# Side-chain swaps in a minibinder against a flavin reductase

The site on this flavin reductase, from an unclassified member of the Bacillota, posed a problem of mixed chemistry. Aromatic and aliphatic side chains lay among arginines and small polar groups, so a binder had to cover greasy surface while accommodating the charges and hydrogen-bonding groups beside it.

Target sequence: MKQIHLSELNVSSFSLFNYQWCLIGVAKNKVNAMTASWGSIGTLWNRPIATIYVRPSRYTHQLLESDSHFTLSFFSQQHRPVLNYLGSISGRERDKLKECGIPYHIDKGALYFDDAELIIKCKKIMTQPLDEKKIDEDIKRKMYPNGDIHTMIIGEVEEVWIKEK

Starting binder, 87 residues: MKLNLTDEEYENAKLRQIYEPGLGLSFEIPTKNGDFFFIVEEDDKIYVFFVNNEGKMQIIDFDDLDEEDRKKIKKLIKKGRKKVKKR

Predicted complex (target, then binder):
């Protein structure tokens, strides 16, 4: 993995999240990751930011209440089965990272996946539960028939790593 | 490949709620030798996992399964989708 300046990153946010998916990684109190398909990268408050969405029922939501940092790790499609597993199984119930054997390391309280194609390290700067009263009714009915409304989490981008070719 | 699951084990598979959009449905079958997981994406791609009692995961290619197991898994997915739509 090679660190780059943010300005060298040339990717579509739609490709990164909706199609490629990522692992949201945390490592300060417990080592855990979950799969996410929602998010964006952009600019807010004159800062480079990434936005993610996490359901309150997910273990990562609880861990992010106290963790100041998270990473977003993006993989090739050969890792798709592992991303399906990590997105479907709670780290509260099982040591899912140990079970799947995906290689990782921890540096300064951040979780880095060794086989990722892109890693974005973020400092959490805002957390906001989505207001169900303000969600379009058709979207709310489709996405939240049983509640568990996502919390929006905004992180300032501190590091960007790419896989060396 | 045979999973060696009984008809009763398939019938008692636990439908797990998928947390993230795009991941579809998930089913769990606990056995005495470990846990099977069947995860289907919204585009119908099926993933099969076995986690043994030591916590070690094996990823099983759906296309390598015997036709009997593939048919039972697809039937389980169809039933699970009907349950989700009725809610």
């Amino acid at each position: 993995m090679k660190q780059i300046h943010l300005s060298e990153l040339n990717v579509s946010s739609f490709s990164l999240f909706n199609y490629q998916w990522c692992l949201i990684g945390v490592a300060k109190n417990k080592v855990n990751a979950m799969t996410a398909s929602w998010g964006s990268i952009g600019t807010l408050w004159n800062r480079p930011i990434a936005t993610i969405y996490v359901r309150p029922s997910r273990y990562t939501h609880q861990l992010l209440e106290s963790d100041s940092h998270f990473t977003l790790s993006f993989f090739s499609q050969q890792h798709r089965p592992v991303l399906n597993y990590l997105g479907s199984i709670s780290g509260r119930e099982r040591d899912k990272l140990k079970e799947c054997g995906i290689p990782y390391h921890i540096d300064k309280g951040a979780l880095y996946f060794d086989d990722a194609e892109l890693i974005i390290k973020c400092k959490k700067i805002m957390t906001q539960p989505l207001d169900e009263k303000k969600i379009d009714e058709d979207i709310k009915r489709k996405m939240y028939p049983n509640g568990d409304i996502h919390t929006m989490i905004i992180g300032e981008v501190e590091e960007v790593w790419i896989k060396e070719k | 490949m045979k999973l060696n699951l009984t008809d009763e084990e398939y019938e008692n598979a636990k439908l797990r709620q998928i947390y993230e959009p795009g991941l579809g449905l998930s089913f769990e079958i606990p056995t005495k030798n470990g846990d099977f997981f069947f995860i289907v994406e919204e585009d119908d791609k099926i993933y099969v996992f076995f986690v043994n009692n030591e916590g070690k995961m094996q990823i099983i290619d759906f296309d390598d399964l015997d036709e009997e197991d593939r048919k039972k898994i697809k039937k389980l997915i169809k039933k699970g989708r009907k349950k989700v739509k009725k809610r």

All structures and outcomes here were computed, and none was measured in an assay. Each mutant carried a single swap and was compared with the incumbent, the best design up to that point. The starting binder presented a β-sheet to the target surface running from R80 to C100, while a binder loop reached toward target W21, S37, R55 and R58.

## The sheet face and the neighbouring loop

The first mutant carried Y47→I, in strand 4, and its predicted affinity worsened. The tyrosine had lain across target R80, P81 and N84, whereas isoleucine reached only P81. The salt bridge from binder E41 to target R80 also disappeared. The broad ring probably both covered this patch and helped position the arginine.

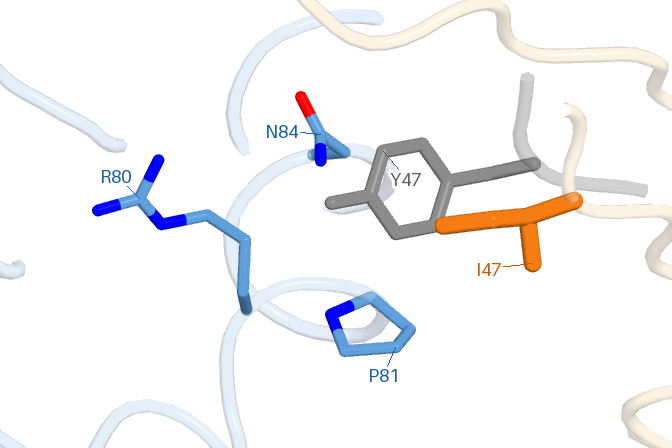
Y47→I beside target R80, P81 and N84, with the old side chain in gray, the new one in orange and target residues in blue. Throughout, dashed lines are the polar contacts of just the one model drawn; only those that persist from model to model count as bonds in the text.

With Y19→F, in the loop, the modelled hold on the target was essentially unchanged. Phenylalanine kept the backbone hydrogen bond to target R55 and the contact with R58, and also rested against R55. The hydroxyl therefore appeared dispensable, but with no clear gain the incumbent kept its tyrosine.

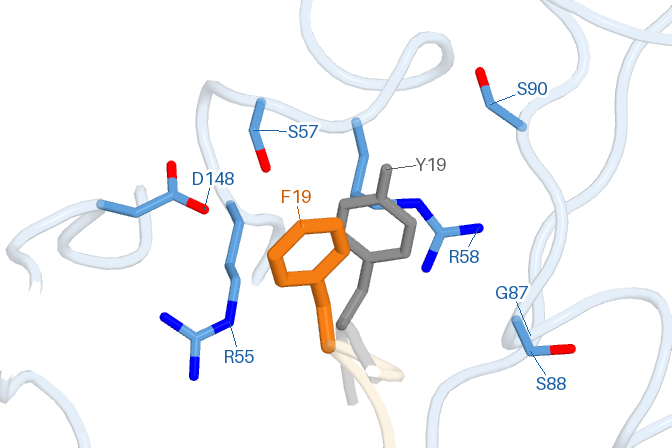
Y19→F with nearby target residues, including R55, R58 and S88.

Introducing E20→L at the next loop position sharply lowered predicted binding. The glutamate had touched target M34 and formed a salt bridge with R58; with leucine, no reliable bound arrangement emerged. A hydrocarbon side chain was probably a poor substitute for a carboxylate in these polar, positively charged surroundings.

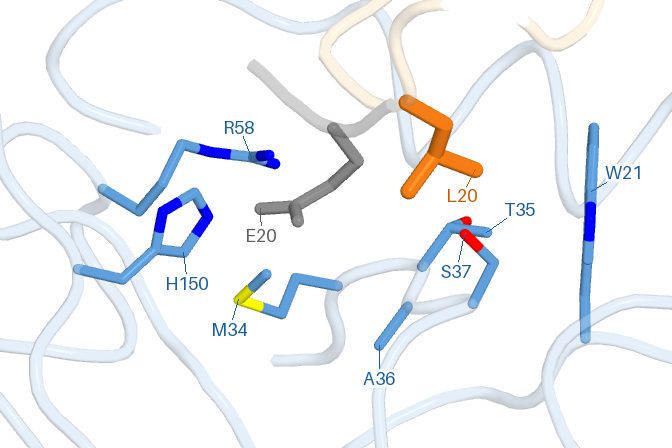
E20→L among target residues including M34, S37, R58 and H150.

The F37→L mutant, in strand 3, behaved as a weaker binder in the prediction. Phenylalanine had spanned target Y85, I89 and R94, and leucine retained only I89. The smaller side chain was still hydrophobic but apparently lacked the reach of the ring.

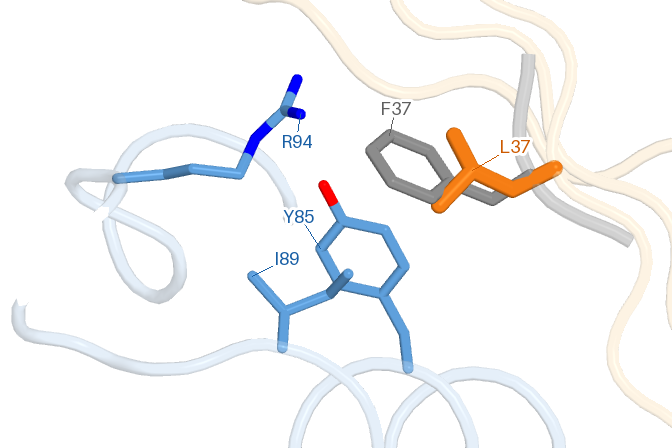
F37→L facing target Y85, I89 and R94.

For M57→V, in strand 5, computed affinity fell steeply. Methionine had nestled against target Y85, E99 and C100 while its backbone hydrogen-bonded to that of E99. The valine mutant could not be placed on the target with confidence. Valine has the same backbone groups, so the likelier cause was the loss of a long, flexible side chain.

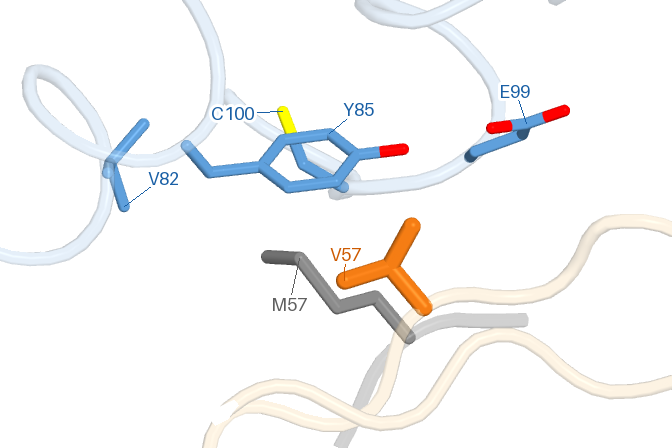
M57→V near target V82, Y85, E99 and C100.

With Y47→R, the predicted hold loosened greatly. The tyrosine's contacts with target R80, P81 and N84 gave way to a complex too uncertain to interpret. A positive charge next to R80 was a plausible cause, on top of the loss of the ring.

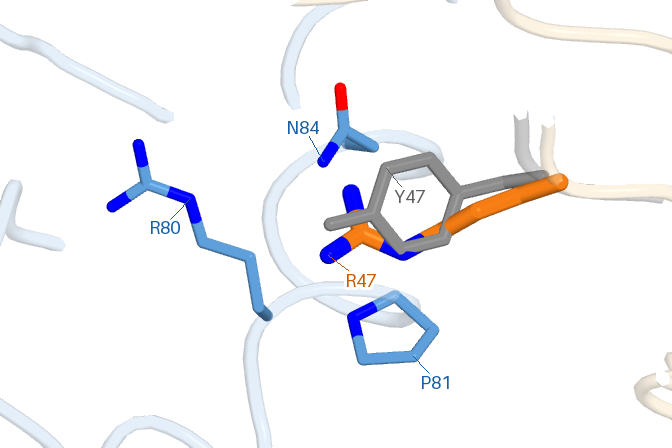
Y47→R, with the mutant laid onto the earlier design's pose, beside target R80, P81 and N84.

## The binder's loops and strand 5

Introducing L23→Q in the loop raised predicted binding, and this mutant became the incumbent. Leucine had sat against target W21, N84 and G87, whereas glutamine only grazed K142 and M143. The salt bridge between binder E20 and target R58 was lost too. These contacts did not explain the gain, though they suggested that the bridge alone had not accounted for the E20→L result.

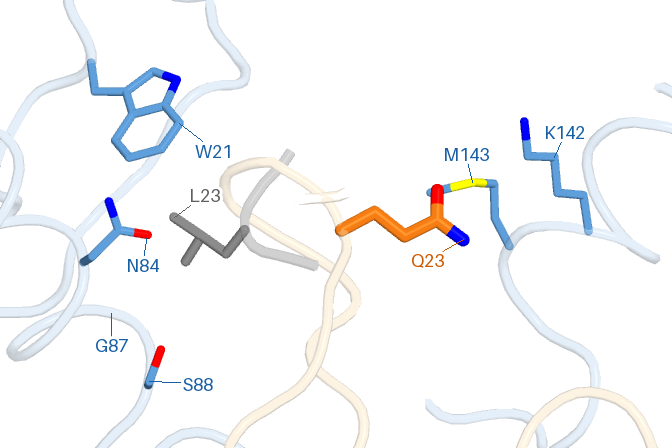
L23→Q with target W21, N84, G87, S88, K142 and M143.

The M57→S mutant behaved as a severely compromised binder in the model. In the incumbent, methionine contacted target Y85 and C100 and kept its backbone hydrogen bond to E99; serine yielded no dependable complex. Since short side chains had now fared badly whether greasy or polar, length seemed to matter here.

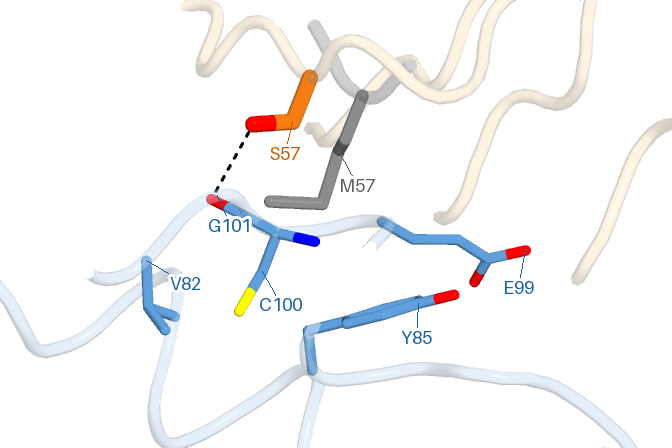
M57→S near target residues including Y85, E99 and C100.

For Y19→G, predicted affinity dropped sharply. The tyrosine had been leaning on target R55, and glycine merely brushed R58 and G87. Binder P21 also left target W21 and T35 and met M143 instead. Given that phenylalanine had been tolerated, a ring here probably supplied contact and kept the loop in place, whereas glycine allowed it more freedom.

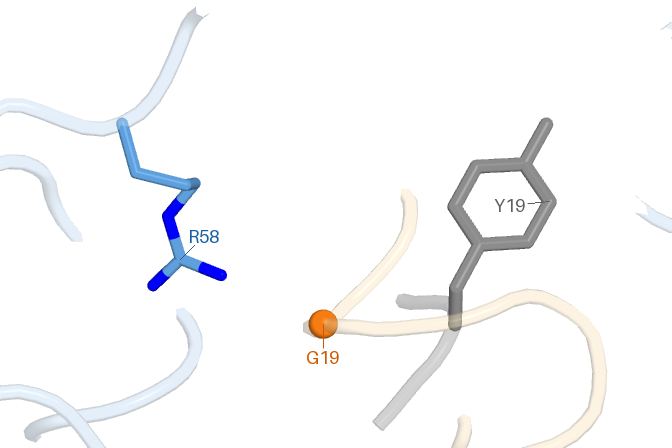
Y19→G near target R58, with the old binder laid onto the new pose.

With G22→H, in the same loop, the modelled hold tightened, and the swap was carried forward alongside Q23. Glycine had made only glancing contact with target W21 and S37. Histidine settled against W21 and hydrogen-bonded to N84 and S88, while binder P21 gained a backbone hydrogen bond to target S37. The imidazole seemed well suited to this spot, offering a flat face to the tryptophan and nitrogen atoms to the polar residues.

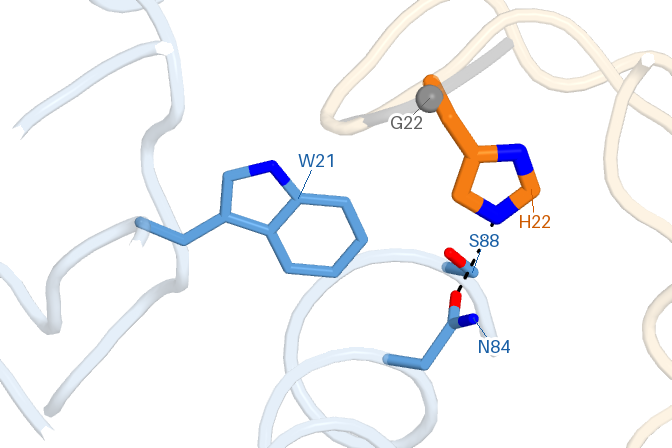
G22→H beside target W21, N84 and S88.

Introducing D64→E left predicted binding about where it was, and the incumbent stood. Neither side chain at this outlying loop position made lasting contact with the target, so lengthening it while keeping its charge had little to act on.

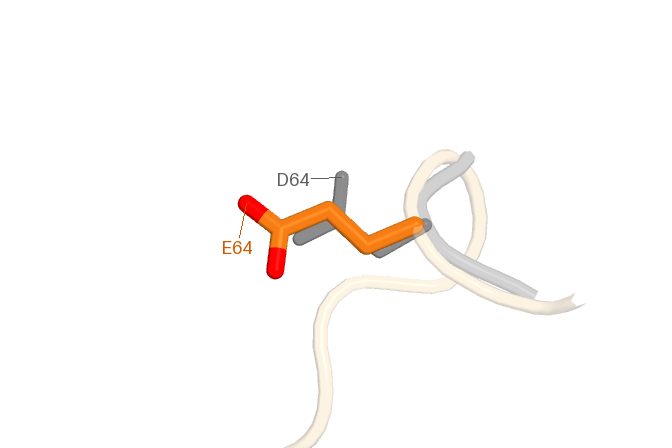
D64→E, with no target residue close enough to be drawn.

## Strands 3 and 4

The I39→L mutant, in strand 3, was predicted to be a poorer binder. Isoleucine had contacted target N84 and I89, and leucine kept both and added S88. However, binder E41 lost its hydrogen bond to target N84, and binder Y19 lost contact with target M143. Moving the branch point outward may have disturbed the arrangement around N84, outweighing the extra contact.

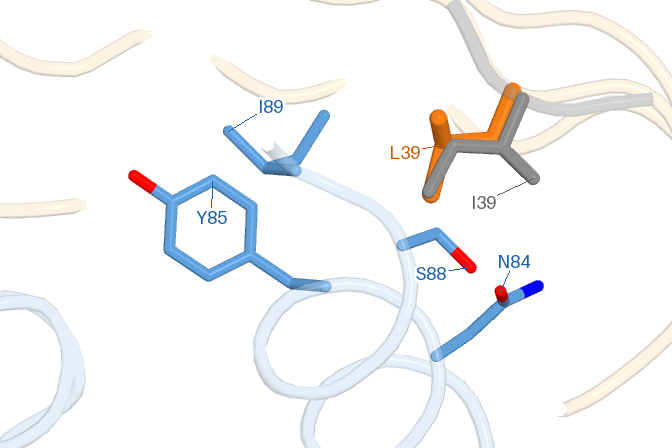
I39→L facing target N84, Y85, S88 and I89.

For I39→T, computed affinity improved, and this mutant became the incumbent. Threonine exchanged the isoleucine's contacts with target N84 and I89 for a hydrogen bond to N84. Binder F49 gained contact with N84, while binder F37 lost touch with target Y85. Unlike leucine, threonine kept the β-branching that suits a strand, and its hydroxyl probably made a better partner for the asparagine than either hydrocarbon.

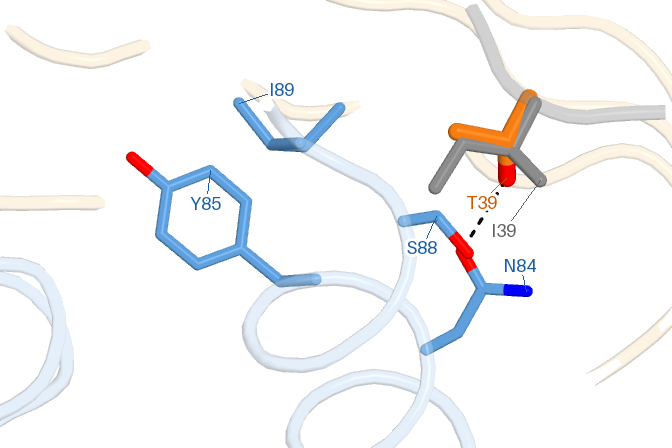
I39→T facing target N84, Y85, S88 and I89.

With Y47→R, now made in this incumbent, the predicted hold again loosened greatly. Arginine touched target R80 and P81 but lost the tyrosine's contact with N84, and its charge lay close to that of R80. The whole binder shifted: its R16 left target S90 for I89, near the like-charged R94, and its I18 met N84. Binder Y19 left target P145, and binder P21 lost its backbone hydrogen bond to target S37. Repulsion could explain why arginine fared worse than isoleucine had, although both lacked the ring.

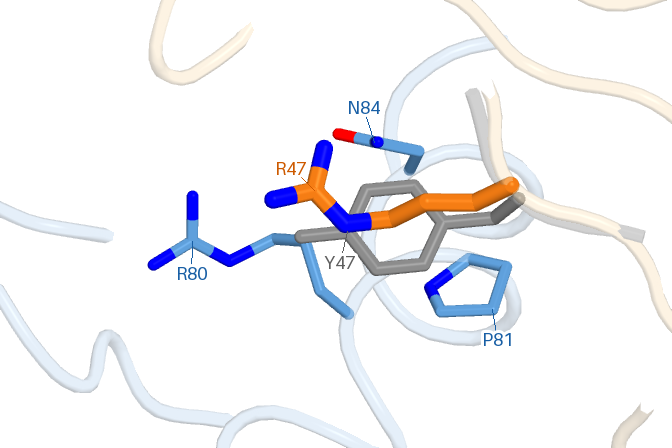
Y47→R beside target R80, P81 and N84, with the old binder laid onto the new pose.

Introducing F37→W greatly lowered predicted binding. Phenylalanine had been lying against target I89 and R94, whereas tryptophan contacted Y85 and I89. Binder H22 lost its hydrogen bonds to target N84 and S88, and binder R16 lost contact with target S90. Taken with the leucine mutant, this suggested a narrow size preference, with the indole bulky enough to unseat neighbouring interactions.

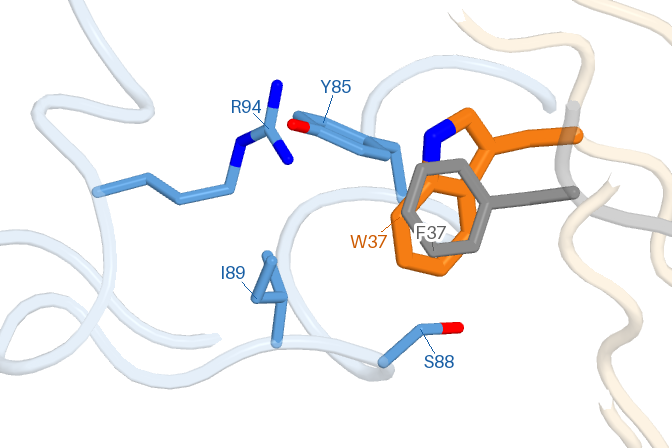
F37→W among target Y85, S88, I89 and R94.

The F49→L mutant, in strand 4, behaved as a much weaker binder in the model. Phenylalanine had covered target P81, N84 and Y85, and leucine no longer reached N84. Binder F37, T39 and E41 picked up contacts with target Y85, N84 and W21, respectively. Farther away, binder R16 left target S90, binder Y19 left target P145, and binder E20 lost the salt bridge to target R58 that the incumbent had regained. The ring probably helped set how the entire sheet sat on the target helix.

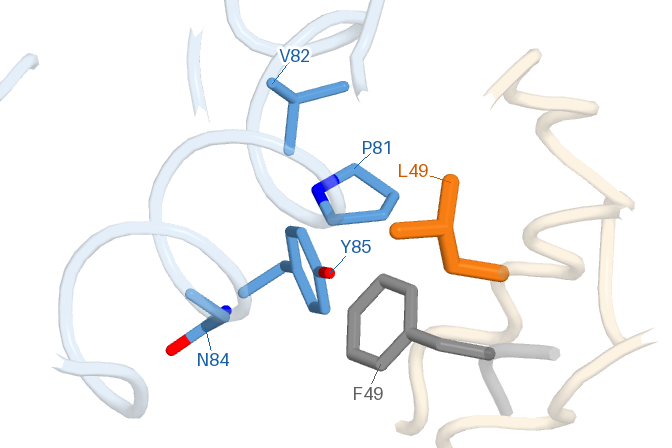
F49→L facing target P81, V82, N84 and Y85.

For V51→L, also in strand 4, predicted affinity worsened drastically. Valine had fitted against target Y85 and E99, but the leucine mutant gave no trustworthy binding mode. The space may have been too tight for a longer side chain, although there was no reliable structure to confirm this.

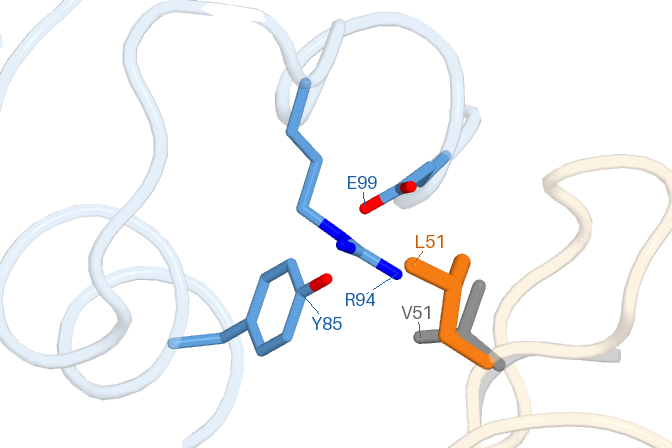
V51→L, with the mutant laid onto the earlier design's pose, near target Y85, R94 and E99.

## The final complex

The best design carried L23→Q, G22→H and I39→T. It was predicted to bind far better than the starting design, with a confidently modelled interface.

Final sequence: MKLNLTDEEYENAKLRQIYEPHQGLSFEIPTKNGDFFFTVEEDDKIYVFFVNNEGKMQIIDFDDLDEEDRKKIKKLIKKGRKKVKKR

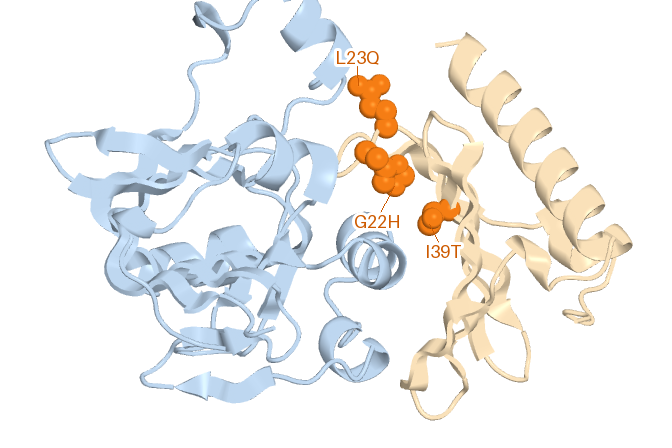
The whole final complex, with the target in pale blue, the binder in pale orange and the side chains that differ from the start as orange spheres.

## What the target wants from a binder

The predictions favored a closely fitted, largely hydrophobic sheet face over target P81, Y85 and I89. On the binder, this meant aromatic rings at 47 and 49, a phenylalanine-sized ring at 37, a compact valine at 51, and a long, flexible methionine at 57 reaching target Y85 and C100.

Around target N84 and S88, they favored hydrogen-bonding side chains: histidine at binder position 22, which also rested against target W21, and a small, β-branched threonine at 39. The binder loop did best with a ring at 19, glutamate at 20 facing target R55, R58 and H150, and glutamine rather than leucine at 23, for reasons that remained unclear. Binder D35 and E41 formed salt bridges with target R94 and R80, though neither was varied.

The predictions disfavored positive charge beside target R80, aliphatic replacements for the sheet's rings, extra bulk at binder positions 37 and 51, and short side chains at 57. They also weighed against glycine at 19 and leucine at 20 or 39.